Designing a nanobody against a cyclic nucleotide-binding protein from Thermodesulfobacteriota

Target sequence: MERFLTRIGLSDENASHELVSLFTEKKVVGGDILFNYNDPAEELFFLIEGHLAVHKYTGFLEKTQVIALIDPGAIVGECAILQQHKRSTRVTAIQDSKLLCLTKNNFVKFQEAFPEVANAILQYLLSIVSLRLEKTSERLARIL

Starting nanobody, numbered sequentially along its chain: EVQLVESGGGLVQAGGSLRLSCVASGITLNKISIAWYRQPPGNERDWVATIFLVMTFYADSVKGRFTVSRDNAKNTLYLQMNSLEPEDTATYYCWDEARQIWGQGTLVTVSS

Backbone model:
């Protein structure tokens, strides 16, 4: 990290403060909704503490089904950095949870100011999404 | 083989200090997010501390006493534990969520 940060100009205190200033902390009480279906997709979140559940609409009687459980270290709401404008899932806190929040606009600033760190974040996100896809595919294979 | 290996555990008296290490081998230590967990005897694993980029976060029970840090040149995550209490007795693990890898663990026993 230090050599990586030095290469991208984050070796001093001011650069580190600038990076940290792009994130805000958010707390969600257990049982509450982080974001809902069709909400504007403006933010992505990194889960620090707690657990989240991702819900998807089943098409029956307004019912949803839990399709993923999210543990600390994971990111949710990543579609906010894509061309999509609306949330396609509901995310709830299973227990009191603490998150870091990065807005779409601040992600763009992040990419411009810290391109190597942004690339590392995108690679991290890809790893998480790939693992979720693998787990979902395994569940589907068991049903079929 | 990709693995995380913890070391530095042992027996220590209450009020004492220990420094745990977690060395990544076969991979570079995750540069985005890496964490410490602990499992007290007969209990569930509890989150202890996380480094996310340059930011550090701590469970309330260890805040002010424990410090997480990393040395990228040594591919190593550290946990400095000060003012140890018997309740800190546990097996300590490092955790890489993105790769879904736990370390083998290192036992810390704090005697009264």
């Amino acid at each position: 990290m230090e050599r990586f940060l030095t290469r991208i100009g984050l070796s001093d205190e001011n650069a580190s403060h600038e990076l940290v200033s792009l994130f805000t902390e958010k707390k969600v009480v257990g049982g509450d909704i982080l974001f809902n279906y069709n909400d504007p997709a403006e933010e992505l979140f990194f889960l620090i503490e707690g657990h989240l559940a991702v819900h998807k609409y089943t098409g029956f009687l307004e019912k949803t089904q839990v399709i993923a459980l999210i543990d600390p270290g994971a990111i949710v709401g990543e579609c906010a950095i894509l061309q999509q404008h609306k949330r396609s899932t509901r995310v709830t806190a299973i227990q009191d949870s603490k998150l870091l929040c990065l807005t779409k606009n601040n992600f763009v600033k992040f990419q411009e100011a810290f391109p190597e760190v942004a690339n590392a974040i995108l690679q991290y996100l890809l790893s998480i999404v790939s693992l979720r896809l693998e787990k979902t595919s395994e569940r589907l294979a068991r049903i079929l | 083989e990709v693995q995380l290996v913890e070391s530095g555990g042992g027996l220590v008296q209450a009020g004492g200090s220990l420094r745990l290490s977690c060395v990544a081998s076969g991979i570079t230590l995750n540069k985005i997010s890496i964490a410490w967990y602990r499992q007290p005897p007969g209990n569930e694993r509890d989150w202890v501390a996380t480094i996310f980029l340059v930011m550090t976060f701590y469970a309330d029970s260890v805040k002010g006493r424990f410090t997480v840090s990393r040395d990228n040149a040594k591919n190593t995550l550290y946990l400095q534990m000060n003012s140890l209490e018997p309740e800190d007795t546990a097996t300590y693990y490092c955790w890489d969520e993105a790769r879904q890898i736990w370390g083998q663990g290192t036992l810390v026993t704090v005697s009264s």

Every structure here is a prediction, and every binding outcome is inferred from those structures without any measurement.

1. What does the swap S33I do in the nanobody's CDR1? The variant is predicted to bind more weakly than the starting design. Isoleucine keeps serine's contacts with target Phe46 and Tyr124 and adds Gly73, but binder Asn30 loses Tyr124. The branched side chain may nudge the loop out of place.

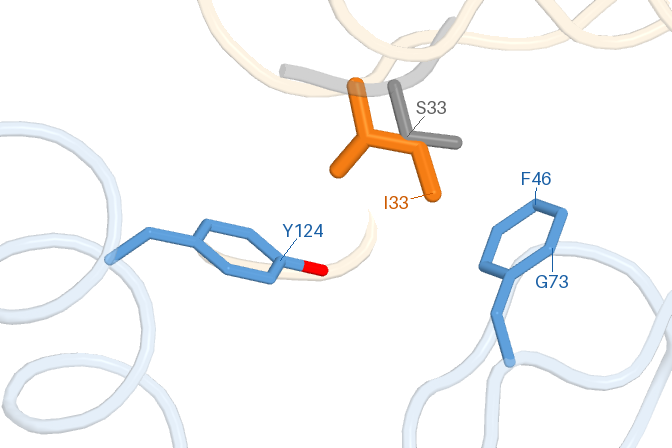
S33I beside target Phe46, Gly73 and Tyr124, with the old side chain gray, the new one orange and target residues blue. Each close-up shows one of several predicted models, with close polar atoms joined by dashes; the text counts only contacts that most of the models share.

2. How does S33I fare together with F57Y in CDR2 and A98Y in CDR3? This variant underperforms the start in silico. Binder Tyr57 adds target Glu25 to phenylalanine's contacts with Ile48 and Leu100, but position 33 loses target Phe46, and position 98 trades Tyr124 for Ser127. S33I already lost on its own, so the tyrosines' effects remain unclear.

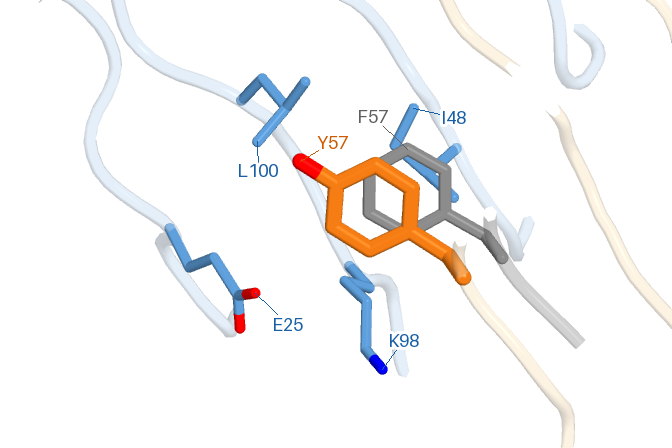
F57Y with target Glu25, Ile48, Lys98 and Leu100.

3. What happens with E97L in CDR3? The variant is predicted to bind more tightly and becomes the best design so far. Binder Glu97 sits close to target Asp71, pairing like charges. Leucine removes that pairing, keeps target Gly73 and Ala74, and reaches the helix residue Ile128. Relief of repulsion and added hydrophobic contact probably both help.

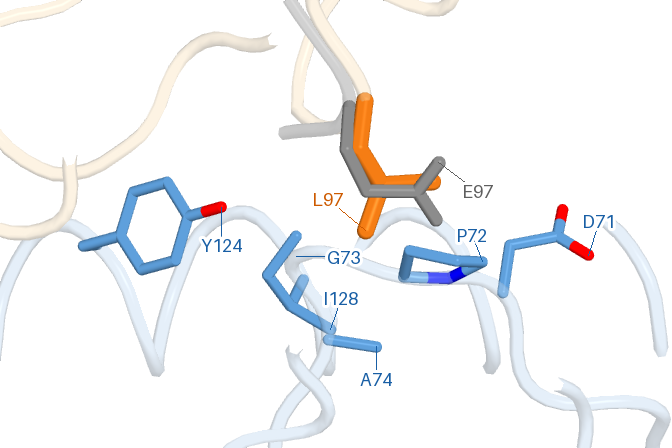
E97L with target Asp71, Gly73, Ala74 and Ile128.

4. With E97L carried forward, what follows from N30S in CDR1 and L97I in CDR3? Predicted binding is weaker. The shorter binder Ser30 only grazes target Tyr124, which asparagine lies against. Binder Ile97 keeps target Gly73 and gains Tyr124 but gives up Ala74 and Ile128. Isoleucine branches nearer the backbone than leucine and may fit less well, though either swap could be responsible.

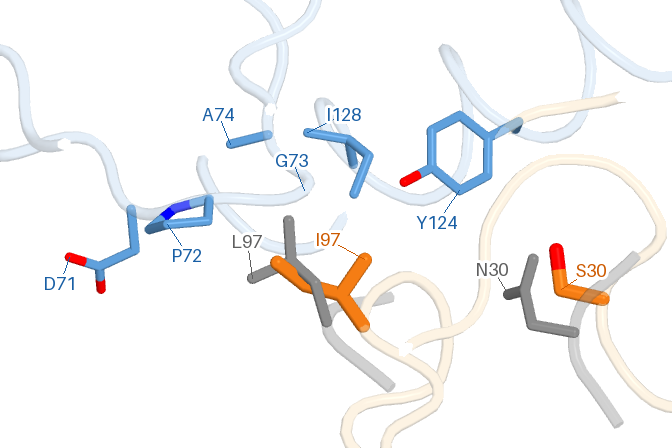
L97I and N30S with target Gly73, Ala74, Tyr124 and Ile128.

5. How does the design respond to L53Q in CDR2 and A98G in CDR3? It underperforms by a wide margin in silico, and the variant cannot be placed reliably on the target. Binder Leu53 normally rests against target Phe23 and Ile121, and binder Ala98 against Tyr124. A polar amide in a greasy patch and the loss of alanine's methyl group are both plausible costs.

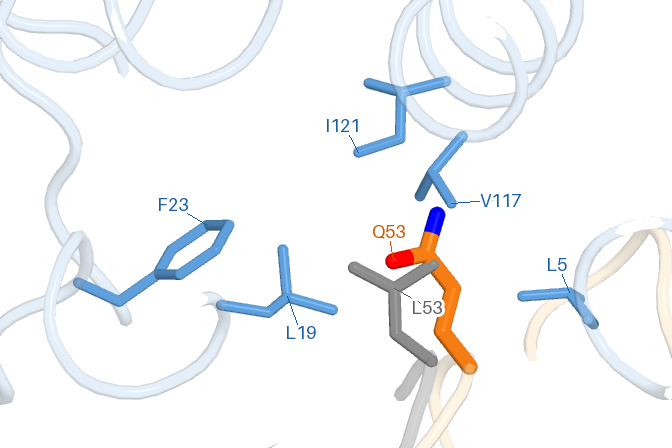
L53Q near target Phe23, Val117 and Ile121, with the variant overlaid on the earlier design's pose.

6. What is the effect of I32F in CDR1 with M55I in CDR2? The variant is predicted to bind much more weakly, with no dependable binding position. In the best design so far, binder Ile32 meets the target helix at Ala120, Ile121 and Tyr124, while binder Met55 touches Val20, Phe23 and Leu100. Both swaps stay hydrophobic, which suggests a problem of shape at one or both sites.

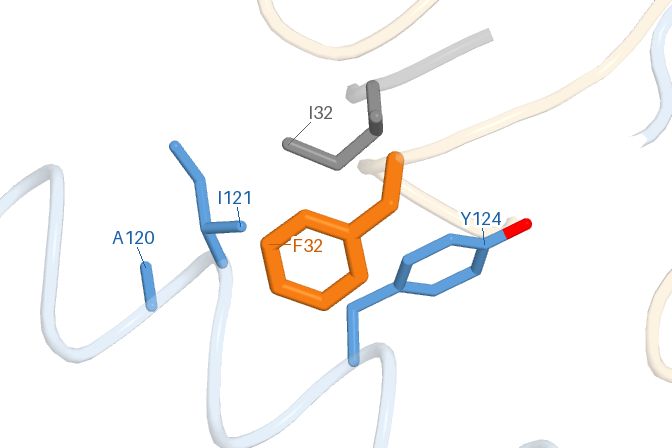
I32F with target Ala120, Ile121 and Tyr124.

7. Where do Y58S in CDR2 and L97E in CDR3 lead? In silico, the pair underperforms the best design so far. Neither tyrosine nor serine at binder position 58 touches the target consistently. Binder Glu97 again lies near the negative target Asp71 and lacks the Ile128 contact. Since this reverses variant 3, L97E is the likelier cause.

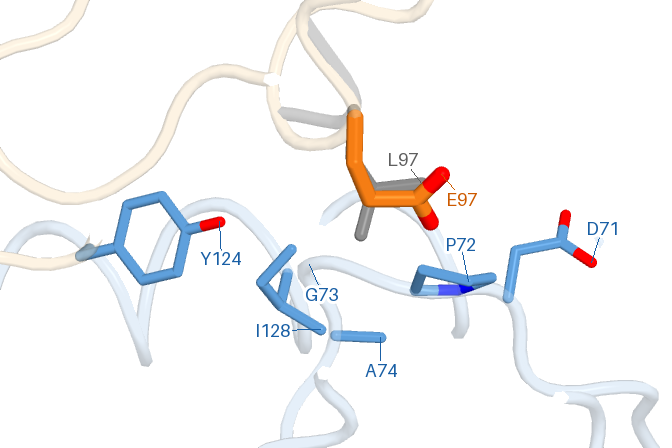
L97E with target Asp71, Gly73, Ala74 and Ile128.

8. What comes of K31D in CDR1, V54I in CDR2 and A98L in CDR3? The variant outperforms the best design so far in silico, and all three swaps are kept. Binder Val54 only skims target Ser16 and Val20, whereas isoleucine settles against both and against Leu19. Binder Leu98 retains target Tyr124 and adds Ser127. Binder Asp31 brushes target Phe4 and Leu5, where lysine has no consistent partner. Fuller contact with the target's helices may explain the gain, but no single swap can be credited.

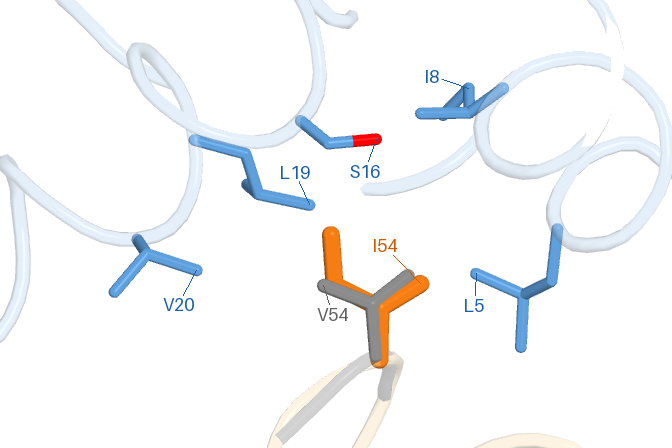
V54I with target Ser16, Leu19 and Val20.

9. What do I34L in CDR1 and F52V in CDR2 do together? Predicted binding is tighter, making this the best design so far. Binder position 34 has no lasting target contact before or after. Binder Phe52 touches target Phe23, Phe46, Ile48 and Leu100, and valine keeps only Leu100. However, binder Ile32 now reaches target Phe46, and binder Thr50 gains a hydrogen bond to the backbone of target Ile48. The smaller residue may let its neighbors sit closer, although I34L could also contribute.

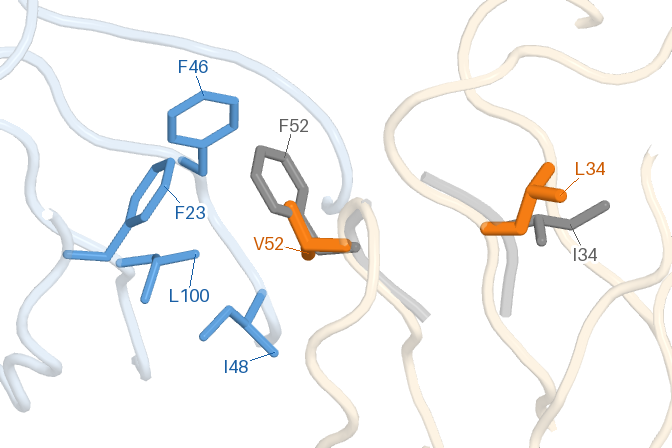
F52V and I34L with target Phe23, Phe46, Ile48 and Leu100.

10. How does I32F in CDR1 combine with L97Y and L98R in CDR3? The variant is predicted to bind far more weakly, and its placement is uncertain. All three swaps replace aliphatic binder residues that touch the target helix running through Ala120 to Ile128. Two aromatic rings and a long, charged arginine may be more than this surface can accommodate.

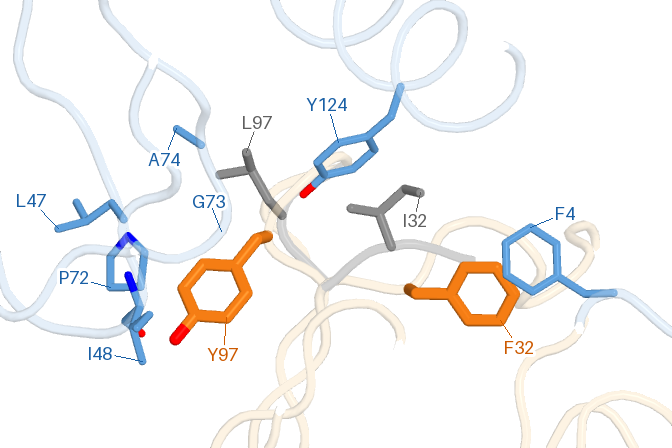
L97Y and I32F near target Pro72, Gly73 and Tyr124, with the variant overlaid on the earlier design's pose.

11. What results from T50R and I54M, both in CDR2? The variant underperforms heavily in silico and docks differently. Binder Arg50 hydrogen-bonds to the backbone of target Pro72, whereas threonine bonds to that of Ile48. Binder Met54 holds none of isoleucine's contacts with target Leu10, Ser16, Leu19 and Val20. Arginine may be too long for threonine's place, but the shifted pose obscures each swap's role.

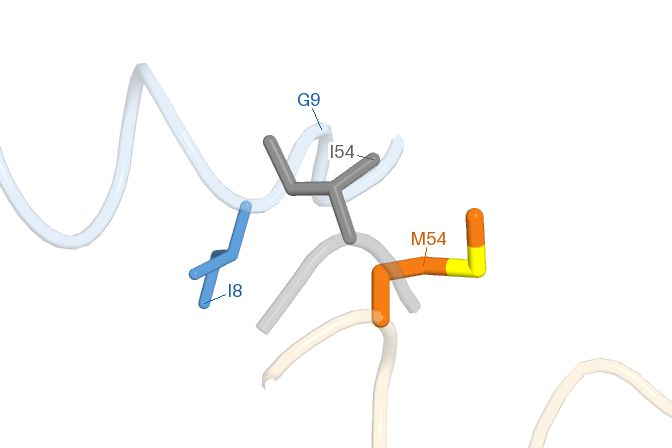
I54M near target Ile8 and Gly9, with the earlier binder overlaid on the variant's pose.

12. What does L98Y alone do in CDR3? Predicted binding is much weaker, and no trustworthy pose emerges. Binder Leu98 lies against target Tyr124 and Ser127, where a rigid, polar-tipped ring may fit poorly. Tyrosine here does allow a pose in variant 2, so the severity may depend on the surrounding residues.

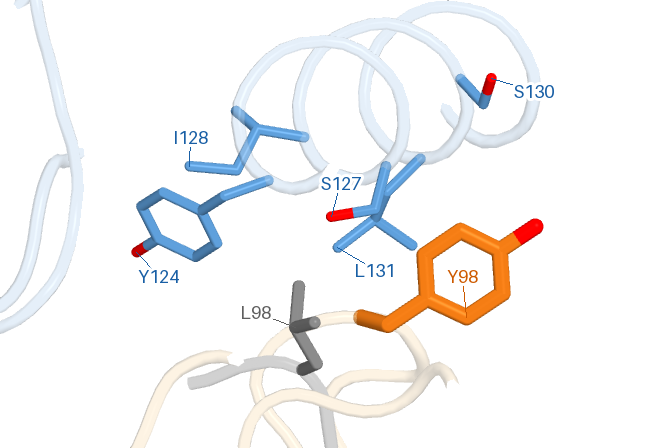
L98Y with target Tyr124, Ser127, Ile128 and Leu131.

13. How does F57V in CDR2 turn out? It greatly underperforms the best design so far in silico. Binder Phe57 spans target Glu25, Ile48 and Leu100 on the strands, while valine reaches only Ile48. Binder Thr50 also loses its backbone hydrogen bond, and binder Ile32 loses target Phe46. The broad ring appears to support contacts beyond its own.

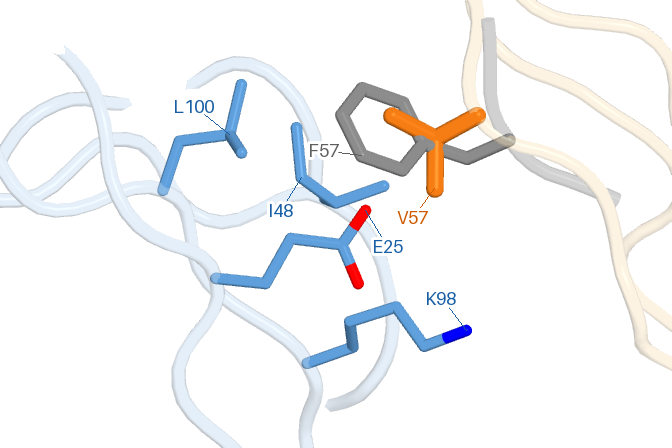
F57V with target Glu25, Ile48, Lys98 and Leu100.

14. What happens when M55W is made in CDR2? The variant is predicted to bind far more weakly and has no reliable pose. Binder Met55 fits among target Val20, Phe23 and Leu100. This site may need a slender, flexible chain, which would also be consistent with the loss when isoleucine is there in variant 6.

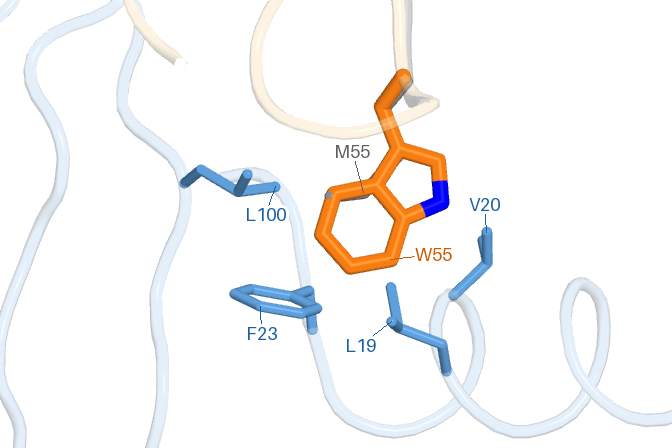
M55W near target Val20, Phe23 and Leu100, with the variant overlaid on the earlier design's pose.

15. What about S33Y in CDR1, T50K in CDR2 and L97V in CDR3? Together they underperform severely in silico, leaving the binding position unresolved. Tyrosine adds bulk where binder Ser33 only grazes target Gly73 and Tyr124. Lysine replaces the threonine bonded to target Ile48, and valine may be too short to reach target Ile128. Any of these could contribute.

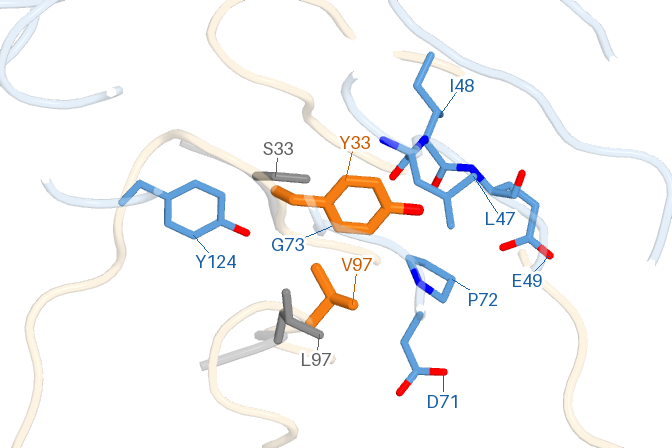
L97V and S33Y near target Asp71, Gly73 and Tyr124, with the variant overlaid on the earlier design's pose.

16. How do I32F in CDR1 and L97Y in CDR3 fare with Leu98 retained? Predicted binding is much weaker than for the best design so far. Binder Phe32 loses target Ala120. Binder Tyr97 leaves target Asp71, Ala74 and Ile128 for Phe46 and Pro72, and hydrogen-bonds to the Ile48 backbone. Binder Thr50 loses its own bond there, and binder Trp95 loses its bond to the backbone of target Pro72. The rings seem to disturb existing contacts, and the large loss shows that variant 10's result need not depend on L98R.

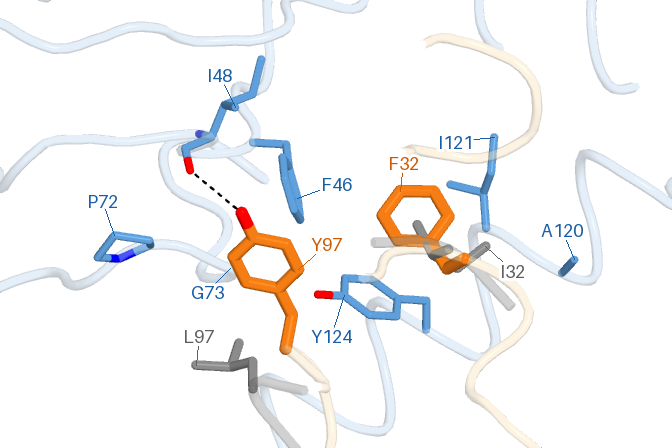
L97Y and I32F with target Phe46, Ile48, Pro72 and Tyr124.

The overall best is variant 9, which carries K31D, I34L, F52V, V54I, E97L and A98L. It has a confidently modelled interface and is predicted to bind far more tightly than the start.

Final sequence: EVQLVESGGGLVQAGGSLRLSCVASGITLNDISLAWYRQPPGNERDWVATIVLIMTFYADSVKGRFTVSRDNAKNTLYLQMNSLEPEDTATYYCWDLLRQIWGQGTLVTVSS

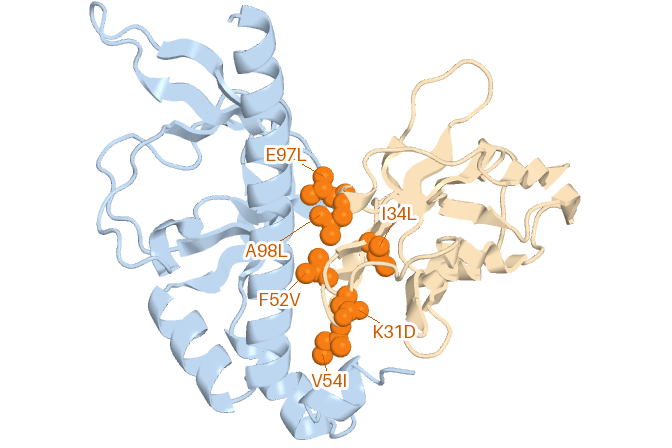
The final complex, with the target pale blue, the binder pale orange and side chains that differ from the start as orange spheres.

Against this target, the predictions favor closely fitted, mostly hydrophobic side chains. Binder Ile32, Leu97 and Leu98 cover the target helix around Tyr124, with Leu97 reaching Ile128 and placing no negative charge beside Asp71. Binder Leu53, Ile54 and a flexible Met55 cover the patch around target Leu19, Val20 and Phe23. On the target's strands, the favored arrangement is a broad ring at binder position 57, a compact valine at 52 and Thr50 bonded to the Ile48 backbone. Binder Tyr37, Trp95 and Gln100 add hydrogen bonds to target Glu49, the Pro72 backbone and Lys135, respectively.

Single swaps argue against glutamate at binder position 97, isoleucine at 33, tryptophan at 55, valine at 57 and tyrosine at 98. Rings at 32 and 97 and long positive side chains at 50 also look unfavorable in the predictions, though they appear only alongside other swaps.